# Fitting a minibinder to a LysR substrate-binding domain

One phenylalanine on the target meets a strand and two helices of a 65-residue minibinder. That target is a LysR substrate-binding domain-containing protein from Pseudomonadota.

Target sequence: MRCYLLGVGCGGIRLGESLAEHMVAVPITPMLEMVVVGSPEYFKRHELPGTPADLVHHNCLSYRNTTSGAIYHWEFSSPEIEGHTFVVEPQGTLTTNDDDGMIRAALQGLGLIQHMDFALHSHLNEGLLVRVLRSWSKPFPGFYLYVPTREQMPAKVRALMDFLLEKRAQVDTGPKG

Starting binder: MSFLEAAAELALKPAKVDLTERQKFYLKKYMRDLLEQFIERFPDDDDDEEDPEKVMELIDEALDQ

Predicted structure:
């Protein structure tokens, strides 16, 4: 990396030396979380799971990655043991490579899914999906943008940053009609 | 190298957190969708053709570090 669109101090060796001192880290993704959900209709016929071990009594829908062929296991973080994470292999009647179709099946009451919260935000707000096992996940960060101050930022970097922050705010606060 | 490719390589950094492959997968889907929306909203007549796939390759590389 020789000289990039950093705006300030772009001029050979000086740019490289000042990069860390004059940069700020702006989180451009929301805090992210893998959440377990089912529809109210599904829960009319099934008890709420209290722990991931209870998932053996539920219809757990699976996603299969088309590229790798791997079936994504359900990921959990223990509320009892700090830093302890583990996975559960979902057992159920559907394995699909159609991510939107998996969400639609959960909405229709077929079973439980685990999915990224940002994709479920409207369904959760509307009560179409109910979150369970809340204590068994933890939010994680995504990407940062390392930029100079706003006054020194190139116009296109600023436009990208402002766009990403606009979209982050929409996810963080949820749709407000 | 396009502008978005340069910005992603230098400026877009993953958080210092070990992400699972599933977490990386959905984070990449989020970023790809936003980059495509950004290019559509801010078409650039003055730069190289913007290609979100090339930016996603840089994001992939960053996540593997």
């Amino acid at each position: 990396m020789r000289c990039y669109l950093l705006g300030v101090g772009c001029g050979g060796i000086r740019l490289g030396e000042s990069l860390a001192e004059h940069m700020v880290a702006v989180p451009i993704t929301p805090m992210l979380e893998m959440v377990v959900v089912g529809s109210p209709e599904y829960f009319k016929r099934h008890e709420l799971p209290g722990t991931p071990a209870d998932l053996v009594h539920h219809n757990c829908l699976s996603y299969r990655n088309t590229t790798s062929g791997a079936i994504y296991h359900w990921e959990f973080s223990s509320p009892e043991i700090e830093g302890h994470t583990f996975v559960v292999e979902p057992q159920g009647t559907l394995t699909t490579n159609d991510d939107d179709g998996m969400i639609r099946a959960a909405l229709q009451g077929l079973g439980l899914i685990q999915h990224m919260d940002f994709a479920l935000h409207s369904h959760l707000n509307e009560g179409l999906l109910v979150r369970v096992l809340r204590s068994w996940s933890k939010p994680f960060p995504g990407f940062y943008l390392y930029v100079p101050t706003r006054e020194q930022m190139p116009a296109k970097v600023r436009a990208l940053m402002d766009f990403l922050l606009e979209k982050r705010a929409q996810v963080d606060t949820g749709p407000k009609g | 190298m396009s502008f978005l490719e340069a910005a992603a390589e230098l400026a877009l950094k993953p958080a210092k957190v070990d992400l699972t492959e599933r977490q990386k997968f959905y984070l990449k889907k989020y970023m790809r969708d936003l980059l495509e929306q950004f290019i559509e909203r801010f078409p650039d007549d003055d730069d190289d053709e913007e290609d979100p796939e090339k930016v996603m390759e840089l994001i992939d590389e960053a996540l593997d570090q």

All structures and binding changes here are computational predictions, with nothing measured in the lab.

The phenylalanine is target Phe143. The binder's short strand pairs with the target backbone beside it, while binder helix 2 stretches from target Tyr72 to Phe163. Each step makes substitutions in the template, the best binder so far.

## The strand and the long helix

Problem: Binder Lys13 pairs with target Tyr144 and touches Tyr146, while binder Met31 rests on target Phe143. What do K13R and M31L do?

Solution: Predicted affinity increases, and both enter the template. The new residues keep the same partners, so the contacts do not explain the gain.

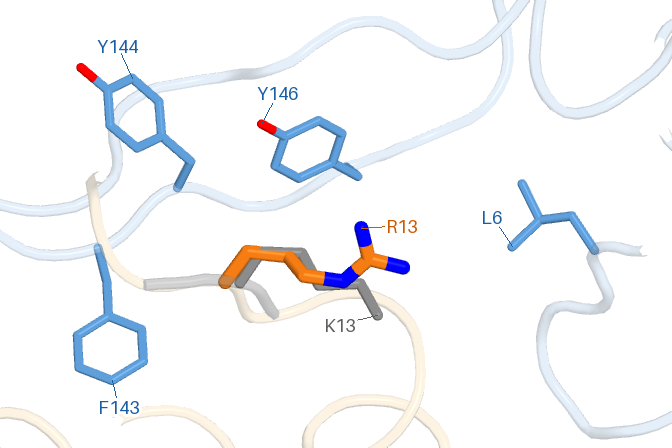
K13R near target Phe143, Tyr144 and Tyr146, with the old side chain gray, the new one orange and target residues blue. Throughout, dashed lines are the polar contacts of just the one model drawn; the description keeps to bonds found in a majority of the models.

Problem: Binder Ala15 contacts target Pro141, Gly142 and Tyr144, Tyr26 hydrogen-bonds to target Asp99, and Arg41 touches target Phe163. How do A15R, Y26F and R41H fare?

Solution: The design ranks far lower. Arg15 and His41 find no lasting partners, and Phe26 lacks the hydroxyl that bonded to target Asp99. Any of these losses could contribute.

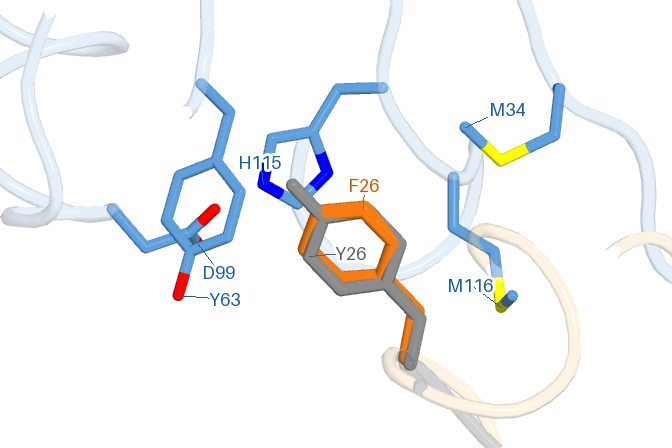
Y26F among target Met34, Asp99, His115 and Met116.

Problem: Binder Ala11 pairs with the backbone of target Tyr146, and Glu21 grazes target Tyr72. What follows from A11G and E21D?

Solution: Predicted affinity decreases. Both contacts survive, but the binder's N-terminal packing rearranges, perhaps because glycine loosens the approach to the strand.

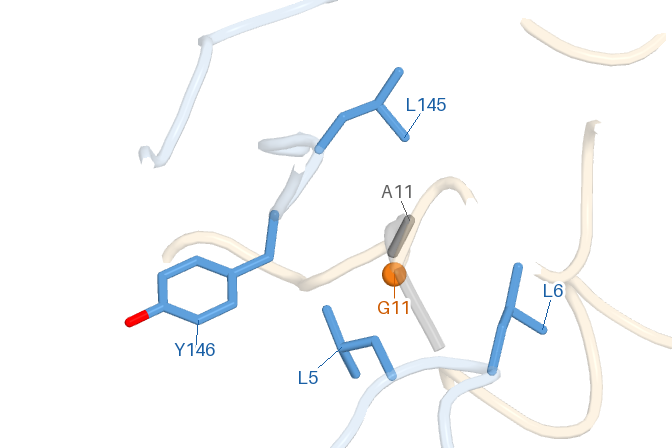
A11G beside target Leu145 and Tyr146.

Problem: Binder Leu12 nestles against target Ile28, Phe143 and Leu145, and binder Leu34 against target Leu164 and Lys167. What about L12N with L34V?

Solution: The pair underperforms badly in silico. The binder shifts and Asn12 disengages, while Val34 keeps its partners. A polar amide probably suits the greasy patch poorly, though neither substitution is tested alone.

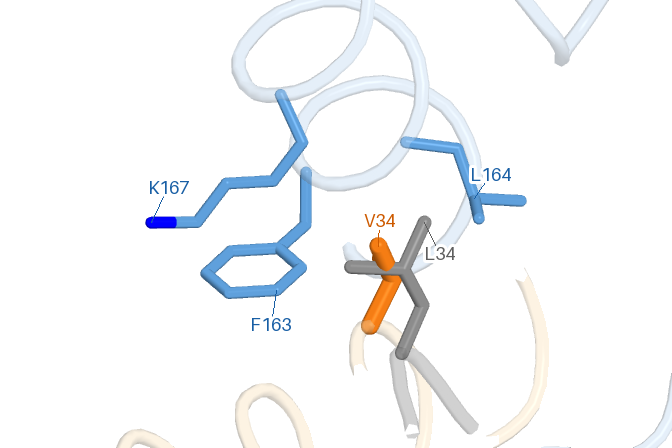
L34V against target Phe163, Leu164 and Lys167.

Problem: Binder Pro14 and Leu27 touch target Phe143, and Gln23 touches target Phe140. Where do P14L, Q23V and L27A rank?

Solution: Far below the template. The binder moves, Leu14 loses contact, and Val23 only brushes target Met116, though Ala27 still reaches Phe143. Thinner packing around the aromatic rings may be responsible.

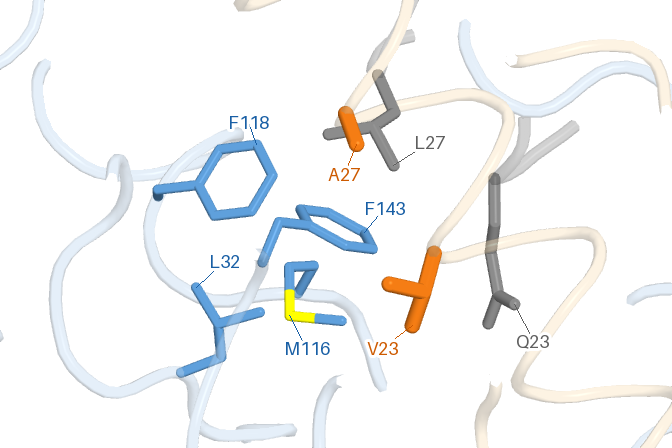
Q23V and L27A near target Leu32, Met116, Phe118 and Phe143, with the old binder overlaid on the new pose.

Problem: Binder Pro14 leans on target Phe143, and Gln37 hydrogen-bonds to target Lys167. What happens with P14A and Q37E?

Solution: Predicted affinity decreases sharply. Glu37 forms a salt bridge with Lys167, but Ala14 now meets target Tyr146, and binder residues 11 and 12 lose contacts. Proline's rigidity may help align the strand.

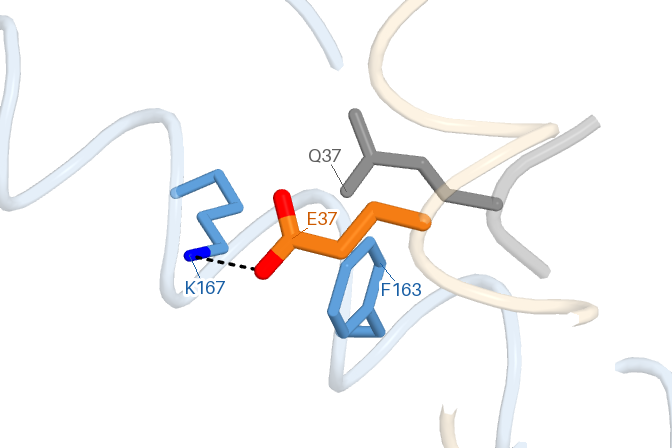
Q37E beside target Phe163 and Lys167.

Problem: Binder Ala11 bonds to target Tyr146, Val17 touches target Pro141, Gln37 bonds to target Lys167, and Asp45 has no regular partner. How do A11N, V17K, Q37E and D45E compare?

Solution: They outperform the template in silico and are carried forward. Asn11 lies against Tyr146, Lys17 and Glu45 stay free, and Glu37 bridges to Lys167. That charge pair may help, although it also appears in the previous, losing step.

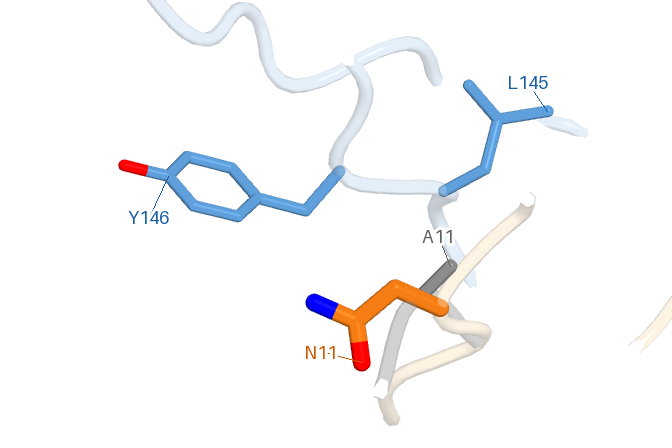
A11N beside target Leu145 and Tyr146.

## The helix tyrosines and the binder's tail

Problem: Binder Leu12 touches target Leu145, Gln23 touches target Phe140, and Tyr26 bonds to target Asp99. What comes of L12I, Q23R and Y26I?

Solution: The variant ranks far lower. Arg23 gains a salt bridge to target Glu75, but Ile12 loses Leu145 and Ile26 loses Asp99. The new charge pair apparently cannot offset the other changes.

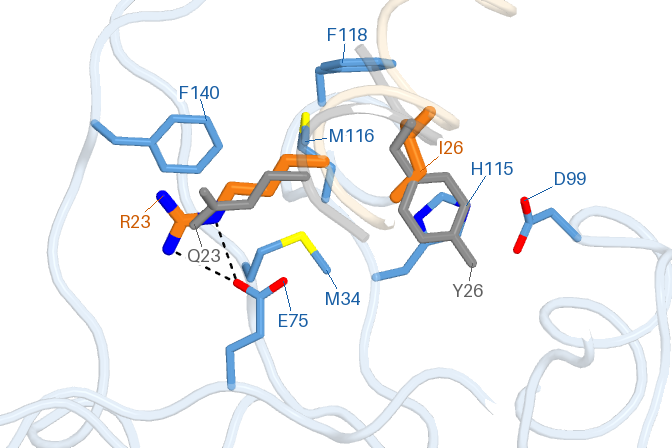
Y26I and Q23R among target Met34, Glu75, Asp99, Met116 and Phe140.

Problem: Binder Gln23 meets target Phe140, while Tyr30 covers target Thr29, Phe118 and Val171. What do Q23R and Y30R bring?

Solution: A large decrease in predicted affinity. Arg23 again bridges to target Glu75, while Arg30 retains only Phe118. Lost aromatic packing could be the cause, but so could Q23R, which this step shares with the previous one.

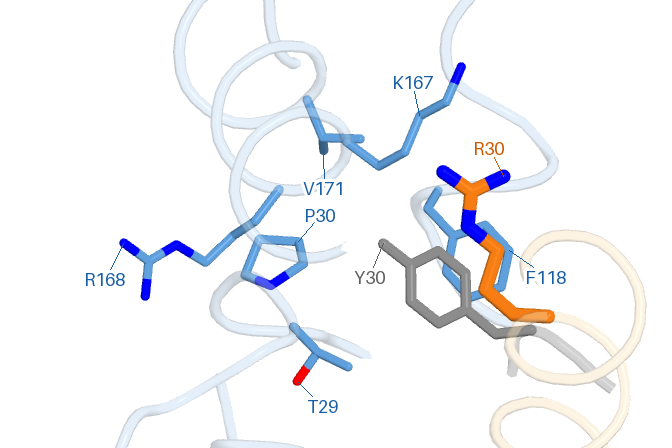
Y30R near target Thr29, Phe118 and Val171.

Problem: Binder Asp64, in helix 3, has no stable contact with the target. Does D64N matter?

Solution: It ranks lower. Asn64 is equally unengaged, and binder Tyr26 gains contact with target Phe118, which leaves the decline unexplained.

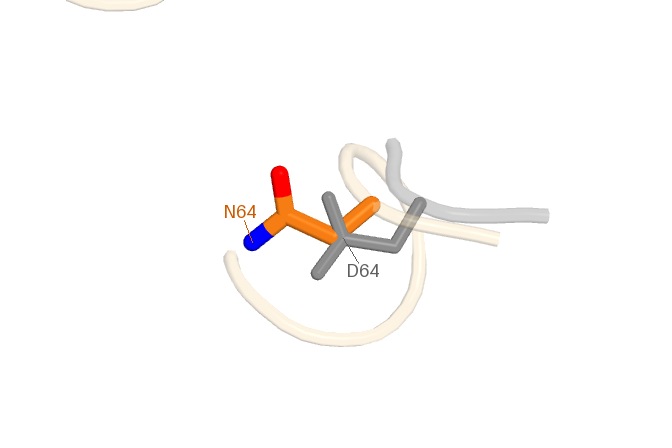
D64N, with no target residue close enough to show.

## The loop after the strand

Problem: Binder Ala15 tucks against target Pro141 and Tyr144 and bonds to the backbone of Gly142. What does A15G do alone?

Solution: Predicted affinity falls steeply. The backbone bond remains, but the methyl group's packing disappears, as do several N-terminal contacts with target Val157. Lost packing or added flexibility may be costly in this template.

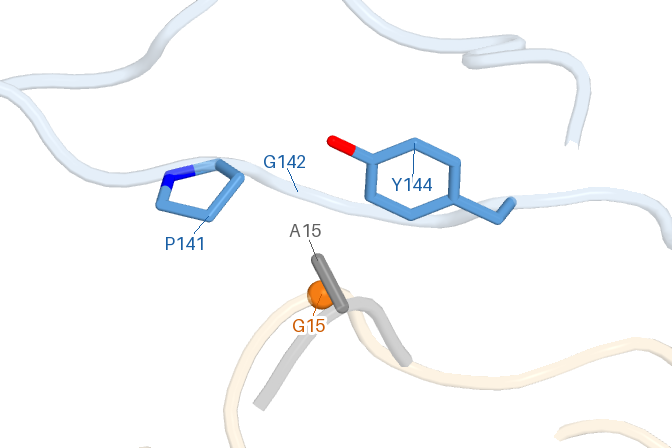
A15G beside target Pro141, Gly142 and Tyr144.

Problem: Binder Pro14, Ala15 and Tyr26 contact target Phe143, Pro141 and Asp99, respectively. What if P14A, A15G and Y26F come together?

Solution: The combination underperforms in silico. Ala14 only skims Phe143, Gly15 keeps just its backbone bond, and Phe26 leaves Asp99, which pairs with binder Arg22 instead. The drop is smaller than for A15G alone, suggesting that effects depend on context.

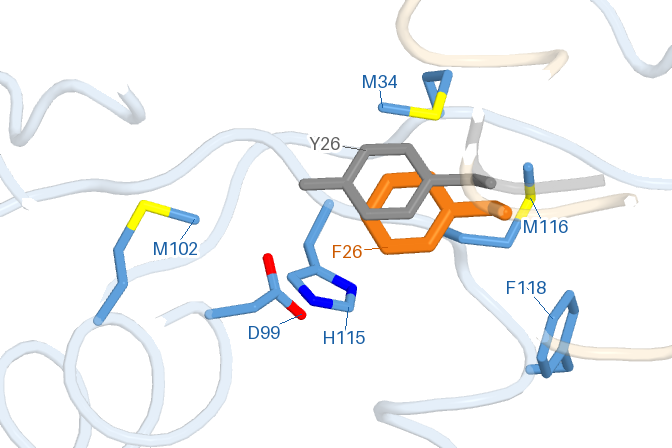
Y26F near target Met34, Asp99, His115 and Met116.

Problem: Binder Arg22 hydrogen-bonds to target His73 and Gln114, and binder Ala15 touches target Pro141. Binder Ser2 and Leu35 graze target Lys156 and Leu160, respectively. How do S2R, A15V, R22Q and L35F perform?

Solution: They rank much lower. Arg2 is free, Val15 adds packing and Phe35 reaches target Leu164, but Gln22 keeps only its hydrogen bond to the Gln114 backbone. Arginine's reach and hydrogen-bond donors are plausibly missed.

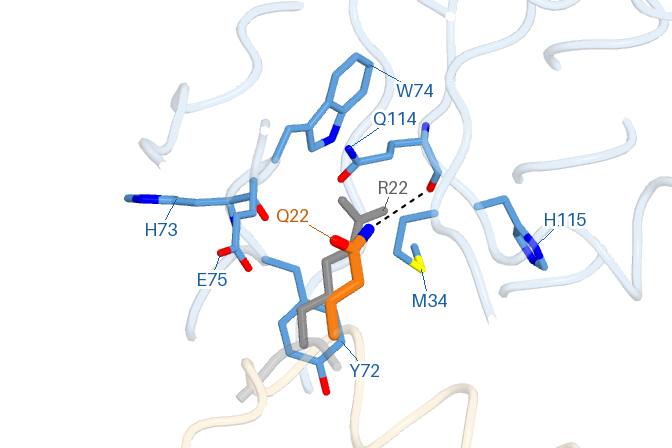
R22Q among target Tyr72, His73, Glu75 and Gln114.

Problem: Binder Ala15 sits against target Pro141 and Tyr144, while binder Leu27 and Ile59 meet target Phe143. What is the effect of A15G, L27M and I59V?

Solution: Predicted affinity increases, and all three join the template. Met27 and Val59 keep their predecessors' partners, Gly15 keeps its backbone bond, and binder Lys16 gains target Phe140. Since A15G alone is harmful, one or both companions presumably accommodate it, perhaps by repacking around Phe143.

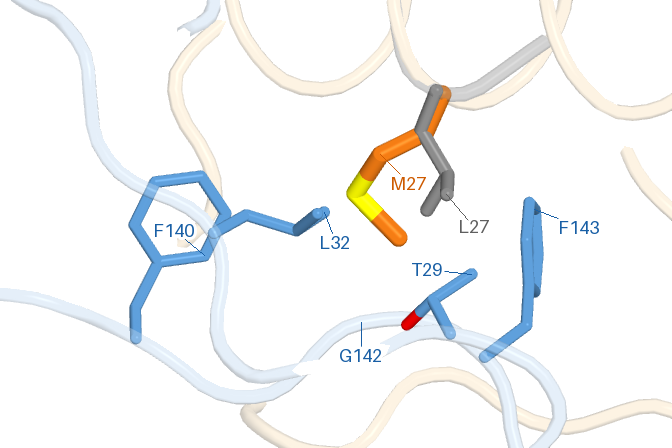
L27M against target Leu32, Gly142 and Phe143.

## The flanking helices and the strand

Problem: Binder Pro52, in helix 3, makes no persistent target contact. What does P52L change?

Solution: The design ranks higher and becomes the template. Leu52 also stays clear, but binder Met1 and Phe3 gain contacts with target Lys156 and Leu160, while binder Glu50 loses its bridge to Lys156. The benefit is probably indirect.

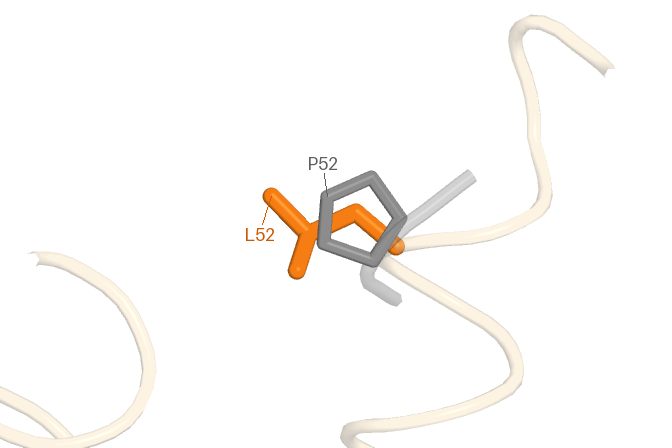
P52L, with no target residue near enough to draw.

Problem: Binder Arg13 and Gly15 pair with the backbones of target Tyr144 and Gly142, and binder Glu37 bridges to target Lys167. What about R13E, G15L and E37V?

Solution: Predicted affinity decreases. Glu13 and Leu15 keep their backbone bonds and add packing, but Val37 cannot form the salt bridge, a possible reason for the decline.

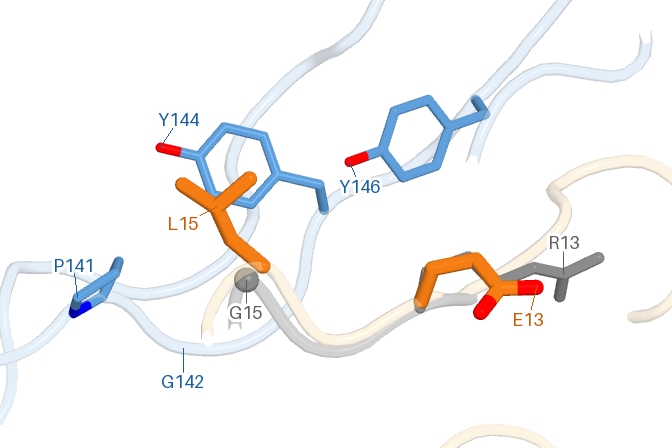
R13E and G15L along target Pro141, Gly142, Tyr144 and Tyr146.

Problem: Binder Ala6 touches target Lys156 and Val157, binder Ala7 and Pro14 brush target Leu160 and Phe143, and binder Tyr26 bonds to target Asp99. How do A6F, A7V, P14L and Y26F fare?

Solution: They underperform heavily in silico. All four new residues touch the target, but Phe26 lacks the Asp99 hydrogen bond, and binder Leu10 loses its backbone bond to target Tyr146. The missing hydroxyl or crowding around helix 1 could be to blame.

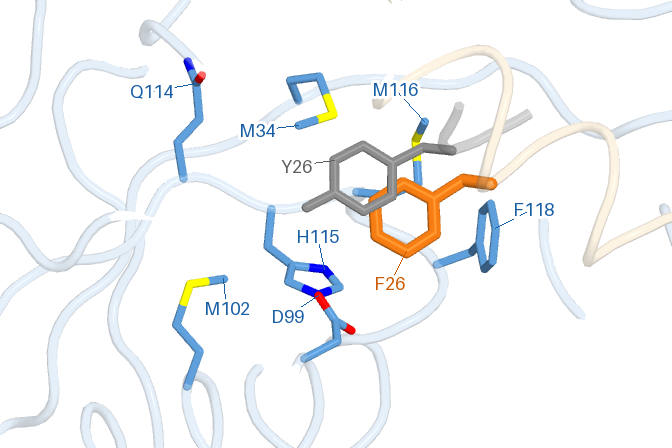
Y26F surrounded by target Asp99, His115, Met116 and Phe118.

## The whole interface

The best design ranks far above the start and has a confidently predicted interface. It carries A11N, K13R, A15G, V17K, L27M, M31L, Q37E, D45E, P52L and I59V.

Final binder: MSFLEAAAELNLRPGKKDLTERQKFYMKKYLRDLLEEFIERFPDEDDDEEDLEKVMELVDEALDQ

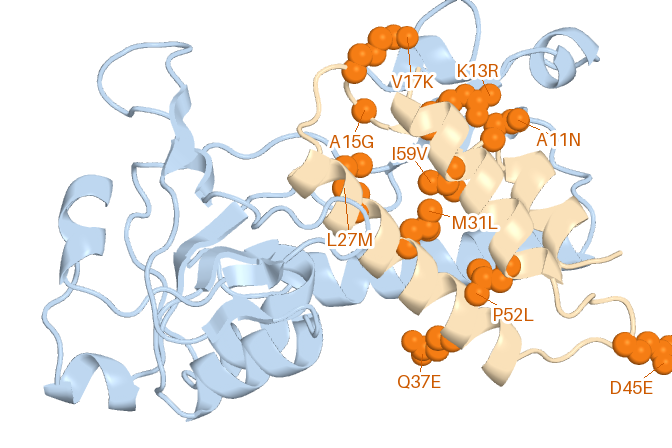
The final complex, with the target pale blue, the binder pale orange and side chains that differ from the start as orange spheres.

The predictions favor a binder that pairs with the backbone of target Gly142, Tyr144 and Tyr146, with leucines at binder positions 10 and 12 covering the adjoining hydrophobic patch. Nonpolar side chains at 27, 31, 59 and 63 surround target Phe143.

Along helix 2, they favor Arg22 for hydrogen bonds to target His73 and Gln114, Tyr26 for its hydroxyl toward target Asp99, and Tyr30 against target Phe118. Binder Leu34 and Phe38 cover the target's C-terminal helix, where binder Glu37, Asp44 and Asp47 complement target Lys167 and Lys156.

The predictions disfavor designs that replace binder Leu12, Pro14, Arg22, Gln23, Tyr26 or Tyr30, or put anything larger than alanine at 15, although all of that evidence comes from combined substitutions. Glycine at 15 is favored only alongside Met27 and Val59, so that position is best chosen together with the packing around target Phe143.